The target is a family 2 AP endonuclease from Eubacteriales.

Target sequence: MKYGLLYHYWSDGWSCDYPKTAEKIKKAGFDVMEIGGDHLSRMNAAEMDALRRAAVDLGLELSVNIGPARDQDLASEDKATREHGIAYLTDVLKRMDGIGCRMMIGALYTFWPADFSVENDKERAWDRSIDSLRELARAAEDLGSTCSLEILNRYEGYILNTCEEGLRYLERIGSPSMKLLLDTFHMSIEEDSLPGAIRLAGSRLGHMHLGEGNRKLPGLGSLPWAEIGQALRDAHFDGFAVIEPFMRYGGQIAKDIHLWHDFFPGATEAEMDRMLADSLAFLKQHFEA

Starting binder sequence: MTKQEEKELTYNFYANKAARLADDLDELYAEQGSTQTPEYQRLLLYYNMVKRQLDKAKAAVDA

In silico complex, binder last:
Amino acid sequence: MKYGLLYHYWSDGWSCDYPKTAEKIKKAGFDVMEIGGDHLSRMNAAEMDALRRAAVDLGLELSVNIGPARDQDLASEDKATREHGIAYLTDVLKRMDGIGCRMMIGALYTFWPADFSVENDKERAWDRSIDSLRELARAAEDLGSTCSLEILNRYEGYILNTCEEGLRYLERIGSPSMKLLLDTFHMSIEEDSLPGAIRLAGSRLGHMHLGEGNRKLPGLGSLPWAEIGQALRDAHFDGFAVIEPFMRYGGQIAKDIHLWHDFFPGATEAEMDRMLADSLAFLKQHFEA
Amino acid sequence: MTKQEEKELTYNFYANKAARLADDLDELYAEQGSTQTPEYQRLLLYYNMVKRQLDKAKAAVDA
Repeated sequence: MKYGLLYHYWSDGWSCDYPKTAEKIKKAGFDVMEIGGDHLSRMNAAEMDALRRAAVDLGLELSVNIGPARDQDLASEDKATREHGIAYLTDVLKRMDGIGCRMMIGALYTFWPADFSVENDKERAWDRSIDSLRELARAAEDLGSTCSLEILNRYEGYILNTCEEGLRYLERIGSPSMKLLLDTFHMSIEEDSLPGAIRLAGSRLGHMHLGEGNRKLPGLGSLPWAEIGQALRDAHFDGFAVIEPFMRYGGQIAKDIHLWHDFFPGATEAEMDRMLADSLAFLKQHFEA
Repeated sequence: MTKQEEKELTYNFYANKAARLADDLDELYAEQGSTQTPEYQRLLLYYNMVKRQLDKAKAAVDA
């Protein structure tokens, strides 16, 4: 497996300078940078080329994370909205090919976060989103890319909450290009056993997000990382394991994920770099044991 | 790896980390002459997070 980091670790907002951030991620000892698919969709040719060159020069692989907007909803009752979402994600897949990226991940099947102020019909949302994902799967297959569908906790989504559900969902899609993303933060709410869910996913596990149930860096919470590591070995996981930490308080990210704790007030980049290096060393020790 | 070996691995990681952070706190105090600097207080906060993990890991080993 390869270890990665989300692009926004040092930021309080959903933005960064990607070539500069790639350098910081590689210097921190990571082999993968996970970028925003919405950012990629808006890049011009020069920006895409700069990102591609930076990744190649650093020996850094890329993955693409998407939380779709409401008008990109593959589960929408409105056919035109589903078609727009498919076209949008297909465009992102094509842009990924242009930068040497083969992994798209996130809540691709509907907009994020879900709207719980309205009545949600899970069975019908499954039917519509599966039909949409069958179309997207053809594009992914043609480009040699993989889509890893994120299993979310009940407070952020209703379509896929457990690994078991995700596997039934993938079976209905019927494409080898569609896999699961298991996120240890979301699993801490929904799964009876984090190691058990990882073993259950087996060869359908496409991507991992790593974070504590309290949203801190791995090793600063209560998750069973040694058992998670053994389950990843048992599943023969050879994909990307990406840290998704939220250590910066006070910006748009904290608002969007409902983070009301300032874990490390006033932390400098050097202090954040140290905590990150410690967390990566912790993961390597427990995953590669 | 056995369950006990996993617990000991976790304990040893945090024991070593806590010891390094304690040394770093001493060094920072020697440099700054105060425990009340923002730098010292942040390092202490991190030490306390690691110390909580160490205490939990020790309890698991001893159980």

All structures and binding effects described here are computed estimates that experiments would have to confirm.

Q: Leu21, in the binder's first helix, only grazes the target's Arg274. What happens with the edit Leu21 to Ile?

A: The prediction is essentially unchanged, and the starting design remains the template, the best design so far on which each variant is built. Ile21 grazes Arg274 just as lightly. Rearranging the branches of a hydrophobic side chain probably matters little when it scarcely reaches the target.

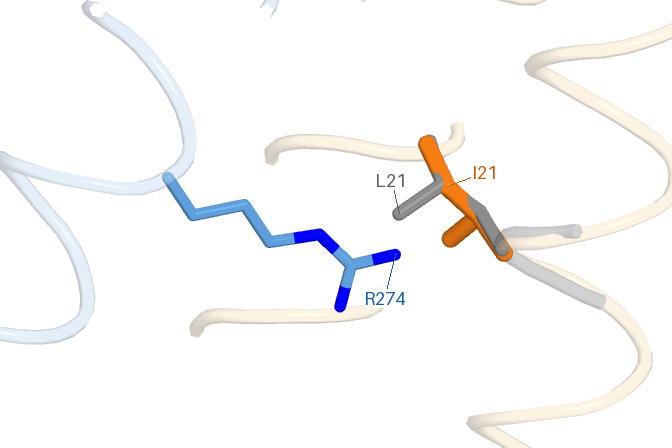
Leu21 to Ile beside the target's Arg274, with the old side chain in gray, the new one in orange and the target in blue. In every panel, a dashed line is a polar contact in that particular model; the discussion ignores those that don't recur across predictions.

Q: Glu6, near the start of the first helix, rests against the target's Ala226. What does Glu6 to Gln do?

A: This edit is computed to be favorable, and the variant becomes the template. Gln6 keeps the Ala226 contact and adds none. The likely difference is charge: the target's next residue is Glu227, and a neutral amide may sit more comfortably near that acid than another carboxylate does.

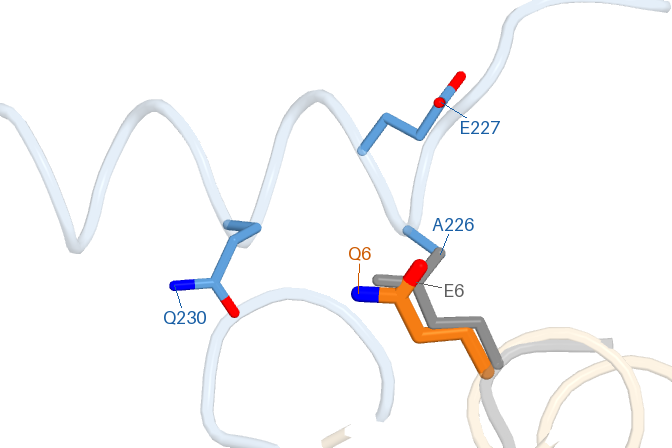
Glu6 to Gln, shown with the target's Ala226, Glu227 and Gln230.

Q: The binder's Gln6 touches the target's Ala226. Tyr46, in the second helix, lies against the target's Leu220, Phe264 and Met275 and hydrogen bonds to its Asp278. How does Gln6 to Met fare together with Tyr46 to Gln?

A: The variant comes out far behind in the prediction, so neither edit is kept. Met6 extends its reach to the target's Glu227 and Gln230, and the binder's Met1 gains a backbone hydrogen bond to Gln230. Gln46 still touches Phe264 and Met275 but loses Leu220 and the bond to Asp278. The binder's Asp24 also loses its salt bridge to the target's Arg274, and its Gln53 leaves Leu220. Tyrosine offers a ring for hydrophobic neighbors and a hydroxyl for an acid, so its removal is a plausible cause, though this variant cannot separate the edits.

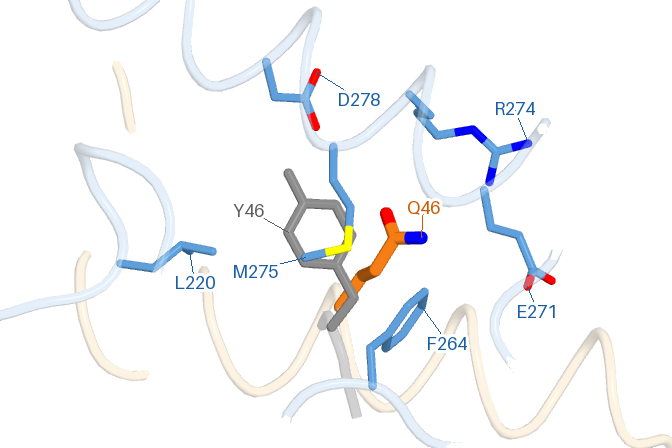
Tyr46 to Gln, shown with the target's Leu220, Phe264, Glu271, Arg274, Met275 and Asp278.

Q: Leu9, in the first helix, contacts the target's Gln285 and His286 and has a backbone hydrogen bond to Gln285. Does Leu9 to Ile make a difference?

A: The computed effect is neutral, and the template keeps Leu9. Ile9 still leans on Gln285 but lacks the hydrogen bond and the His286 contact. Those interactions may be worth little as long as a similarly sized aliphatic group covers Gln285.

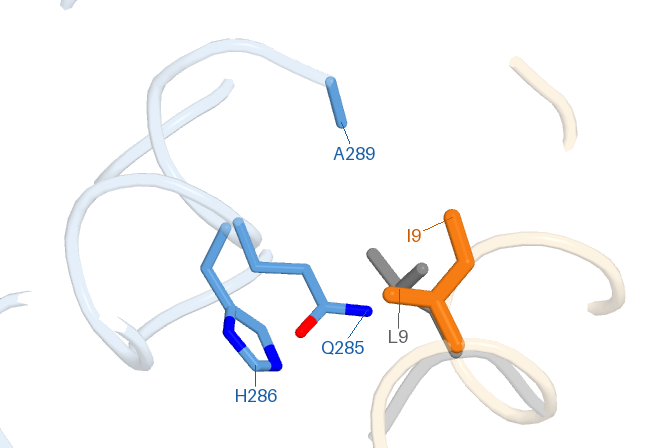
Leu9 to Ile, shown with the target's Gln285, His286 and Ala289.

Q: In the first helix, Phe13 sits against the target's Ala281, Phe282 and Gln285, while Arg20 lies near the like charge of the target's Arg274. What follows from Phe13 to Glu with Arg20 to Asn?

A: The pair is computed to be strongly unfavorable and is dropped. The prediction cannot place the binder on the target with confidence, so there are no new contacts to read. Putting a carboxylate against a largely hydrophobic patch is the likelier problem, since burying charge is costly, but the edit at position 20 could contribute too.

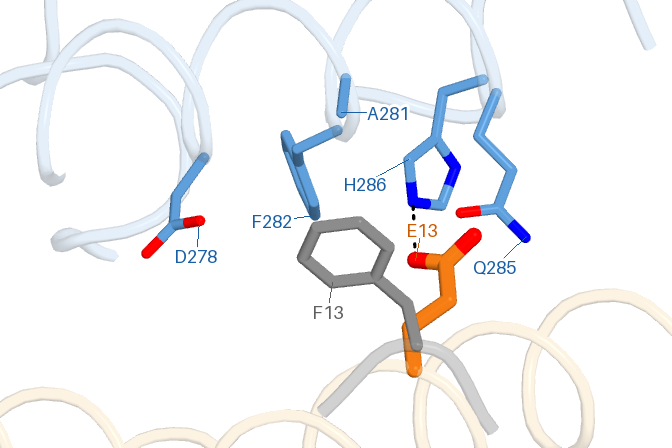
Phe13 to Glu, shown with the target's Asp278, Ala281, Phe282, Gln285 and His286.

Q: Arg42, in the second helix, lies along the target's Gly266, Ala267 and Glu271 and forms a salt bridge with Glu271. What about Arg42 to Pro?

A: This variant comes out behind in the prediction, and Arg42 stays. Pro42 touches the same residues but cannot form the salt bridge. The binder's Leu21 and Tyr46 pick up contact with the target's Arg274, while Tyr46 loses the target's Phe264 and the binder's Met49 loses the target's Leu220. The missing charge pair may explain the result, and proline, which has no backbone amide hydrogen, may also disturb the helix.

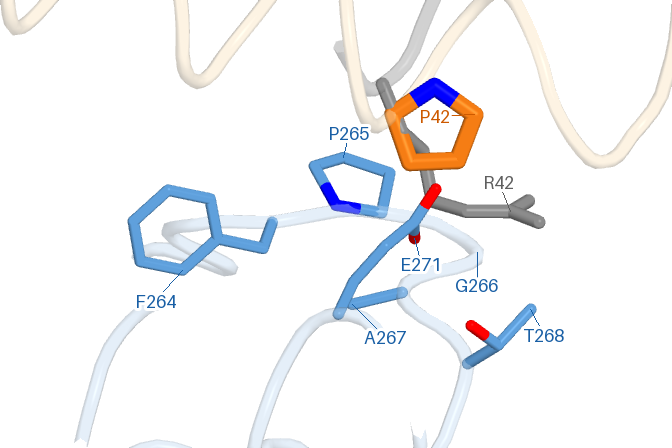
Arg42 to Pro, shown with the target's Phe264, Pro265, Gly266, Ala267, Thr268 and Glu271.

Q: Thr10, in the first helix, hydrogen bonds to the target's His286. How does the prediction respond to Thr10 to Val?

A: The edit is computed to be very unfavorable, and the template retains Thr10. Val10 still touches His286, but the hydrogen bond is gone. Valine has nearly the shape of threonine, with a methyl in place of the hydroxyl, so the comparison points to the hydroxyl as the important feature. Without it, the histidine may be covered yet left without a polar partner.

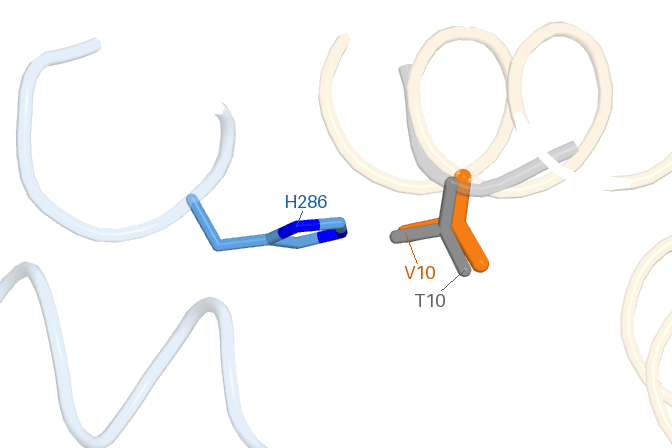
Thr10 to Val beside the target's His286.

Q: Lys3, at the beginning of the first helix, makes only faint contact with the target's Glu227 in the current template. What does Lys3 to Gln bring?

A: The variant finishes about level in the prediction and is not adopted. Gln3 has no persistent contact with the target. Although the starting design shows a salt bridge here, such an intermittent pairing at the edge of an interface probably contributes little.

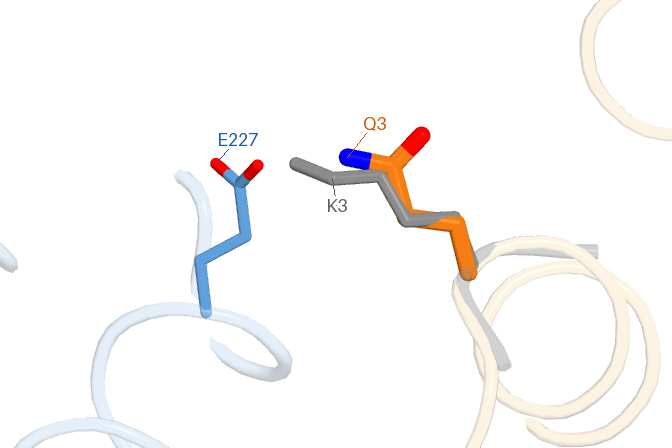
Lys3 to Gln beside the target's Glu227.

Q: The binder's Gln6 rests on the target's Ala226, and Leu45, in the second helix, rests on the target's Phe264. What comes of Gln6 to Met combined with Leu45 to Asn?

A: The combination comes out ahead in the prediction, and both edits enter the template. Met6 spans the target's Ala226, Glu227 and Gln230, and the binder's Met1 gains a backbone hydrogen bond to Gln230. Asn45 trades the Phe264 contact for a hydrogen bond to the backbone of the target's Phe263. A flexible nonpolar chain plausibly suits the target's helix surface, and a small amide suits an exposed loop backbone, but neither edit can be credited alone. Because Met6 makes the same contacts here as it does alongside Gln46, that earlier setback now looks more attributable to losing Tyr46.

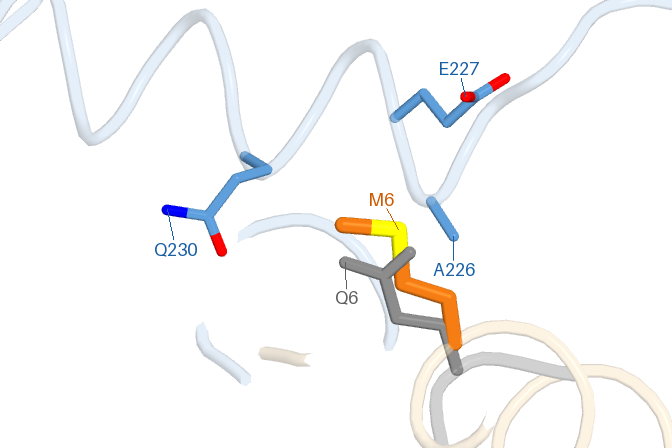
Gln6 to Met, shown with the target's Ala226, Glu227 and Gln230.

Q: Glu39, in the second helix, just brushes the target's Glu271. Does reversing its charge, Glu39 to Arg, matter?

A: The computed result is about the same, so Glu39 remains. Arg39 also only brushes Glu271 and forms no salt bridge. Opposite charges probably need a closer, steadier approach than this position provides.

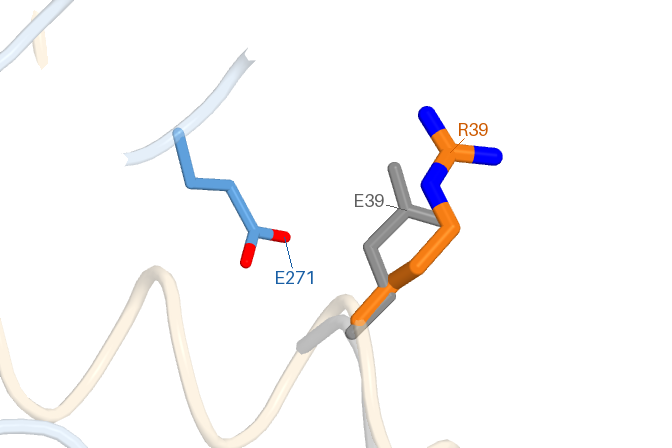
Glu39 to Arg beside the target's Glu271.

Q: Asp24, in the first helix, forms a salt bridge with the target's Arg274. What is the effect of Asp24 to Glu?

A: The prediction shows no real change, and the template keeps Asp24. Glu24 makes the same salt bridge. The long, flexible arginine can presumably meet a carboxylate at either length.

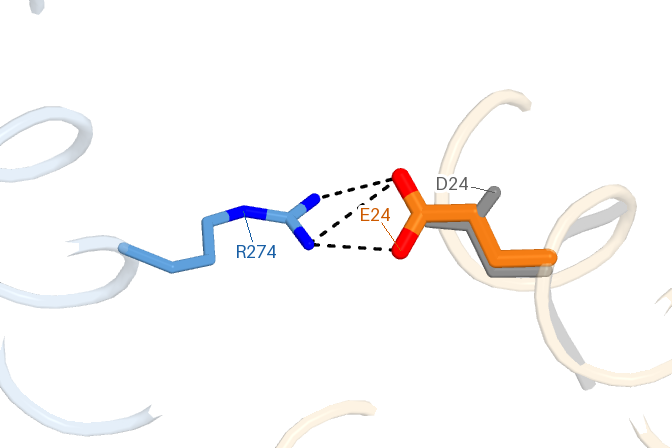
Asp24 to Glu beside the target's Arg274.

Q: Lys17, in the first helix, lies against the target's Asp278 and forms a salt bridge with it, while sitting close to the target's positive Arg274. Where does Lys17 to Leu lead?

A: The edit is computed to be favorable and is carried forward. Leu17 stays against Asp278, and the binder's Arg20 takes over the salt bridge with that residue. The design thus seems to shed a repulsion with Arg274 while still giving Asp278 a charged partner. A salt bridge can be expendable when a neighbor is able to replace it.

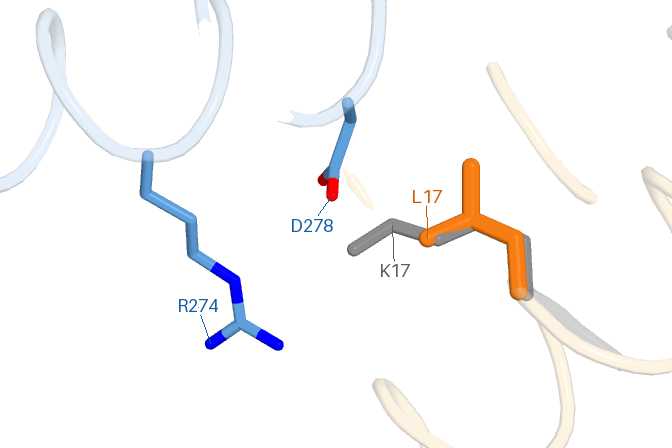
Lys17 to Leu, shown with the target's Arg274 and Asp278.

Q: Tyr14, in the first helix, contacts the target's Phe282 and hydrogen bonds to the backbone of its Gly219. How does Tyr14 to His compare?

A: The two are roughly even in the prediction, and Tyr14 stays. His14 keeps the Phe282 contact but loses the hydrogen bond. Meanwhile the binder's Tyr46 gains contact with the target's Phe264, and the binder's Gln53 with Gly219. These gains may offset the loss, or the ring against Phe282 may be what matters most here.

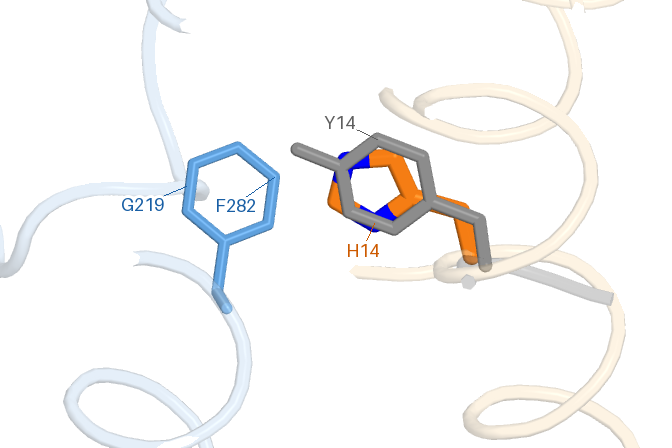
Tyr14 to His, shown with the target's Gly219 and Phe282.

Q: Met1, in the binder's opening loop, touches the target's Ala289 and has a backbone hydrogen bond to its Gln230. The binder's Leu9 lies against the target's Gln285 and His286. What results from Met1 to Glu with Leu9 to Phe?

A: Together they are computed to be unfavorable, and the template stands. Glu1 keeps Ala289 but loses the bond to Gln230. Phe9 touches Gln285 and gains a backbone hydrogen bond to it, but leaves His286. The binder's Met6 shifts away from the target's Glu227 and Gln230 toward Ala289, while its Tyr46 and Gln53 gain contact with the target's Phe264 and Gly219, respectively. The new charge, the bulkier ring or both may displace this end of the binder.

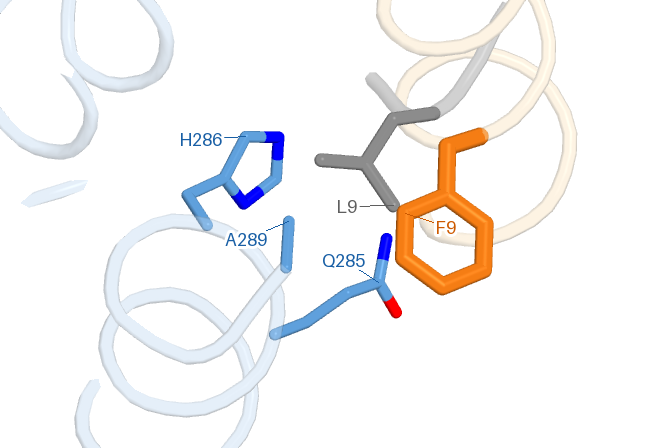
Leu9 to Phe, shown with the target's Gln285, His286 and Ala289.

The best design overall carries Glu6 to Met (by way of Gln), Lys17 to Leu and Leu45 to Asn. It comes out far ahead of the starting design in the prediction, with a confidently modelled interface.

Final binder sequence: MTKQEMKELTYNFYANLAARLADDLDELYAEQGSTQTPEYQRLLNYYNMVKRQLDKAKAAVDA

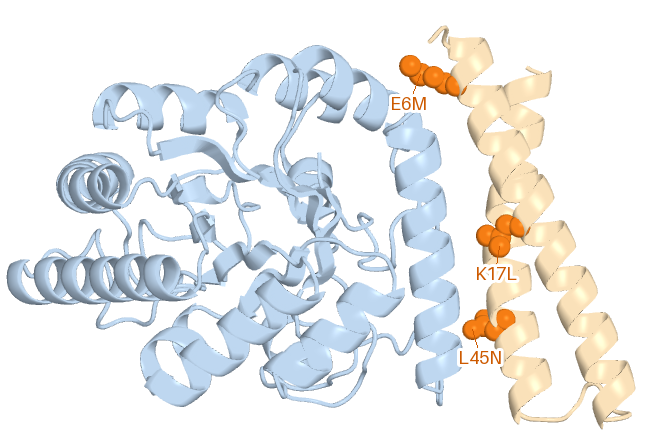
The final complex, with the target in pale blue, the binder in pale orange and the side chains that differ from the start as orange spheres.

What, then, does this target want from a binder? The predictions favor a hydroxyl at binder position 10 for the target's His286, the clearest lesson from a single edit. They also favor keeping Phe13 against the target's Ala281 and Phe282, and Tyr46 between its Leu220, Met275 and Asp278, though that evidence comes from paired edits. Arg42 is preferred to proline opposite the target's Glu271.

The predictions further favor an uncharged residue at binder position 6 beside the target's Ala226, with Met6 and the loop-binding amide of Asn45 doing best as a pair. Leucine suits position 17, where the binder's Arg20 can serve the target's Asp278. Position 9 accepts Leu or Ile, position 14 Tyr or His, and position 24 either acid, while positions 3, 21 and 39 are indifferent to the edits tried. The changes to avoid are removing the Thr10 hydroxyl, putting proline at 42, combining Glu1 with Phe9, and probably replacing the rings at 13 and 46 with charged or polar side chains.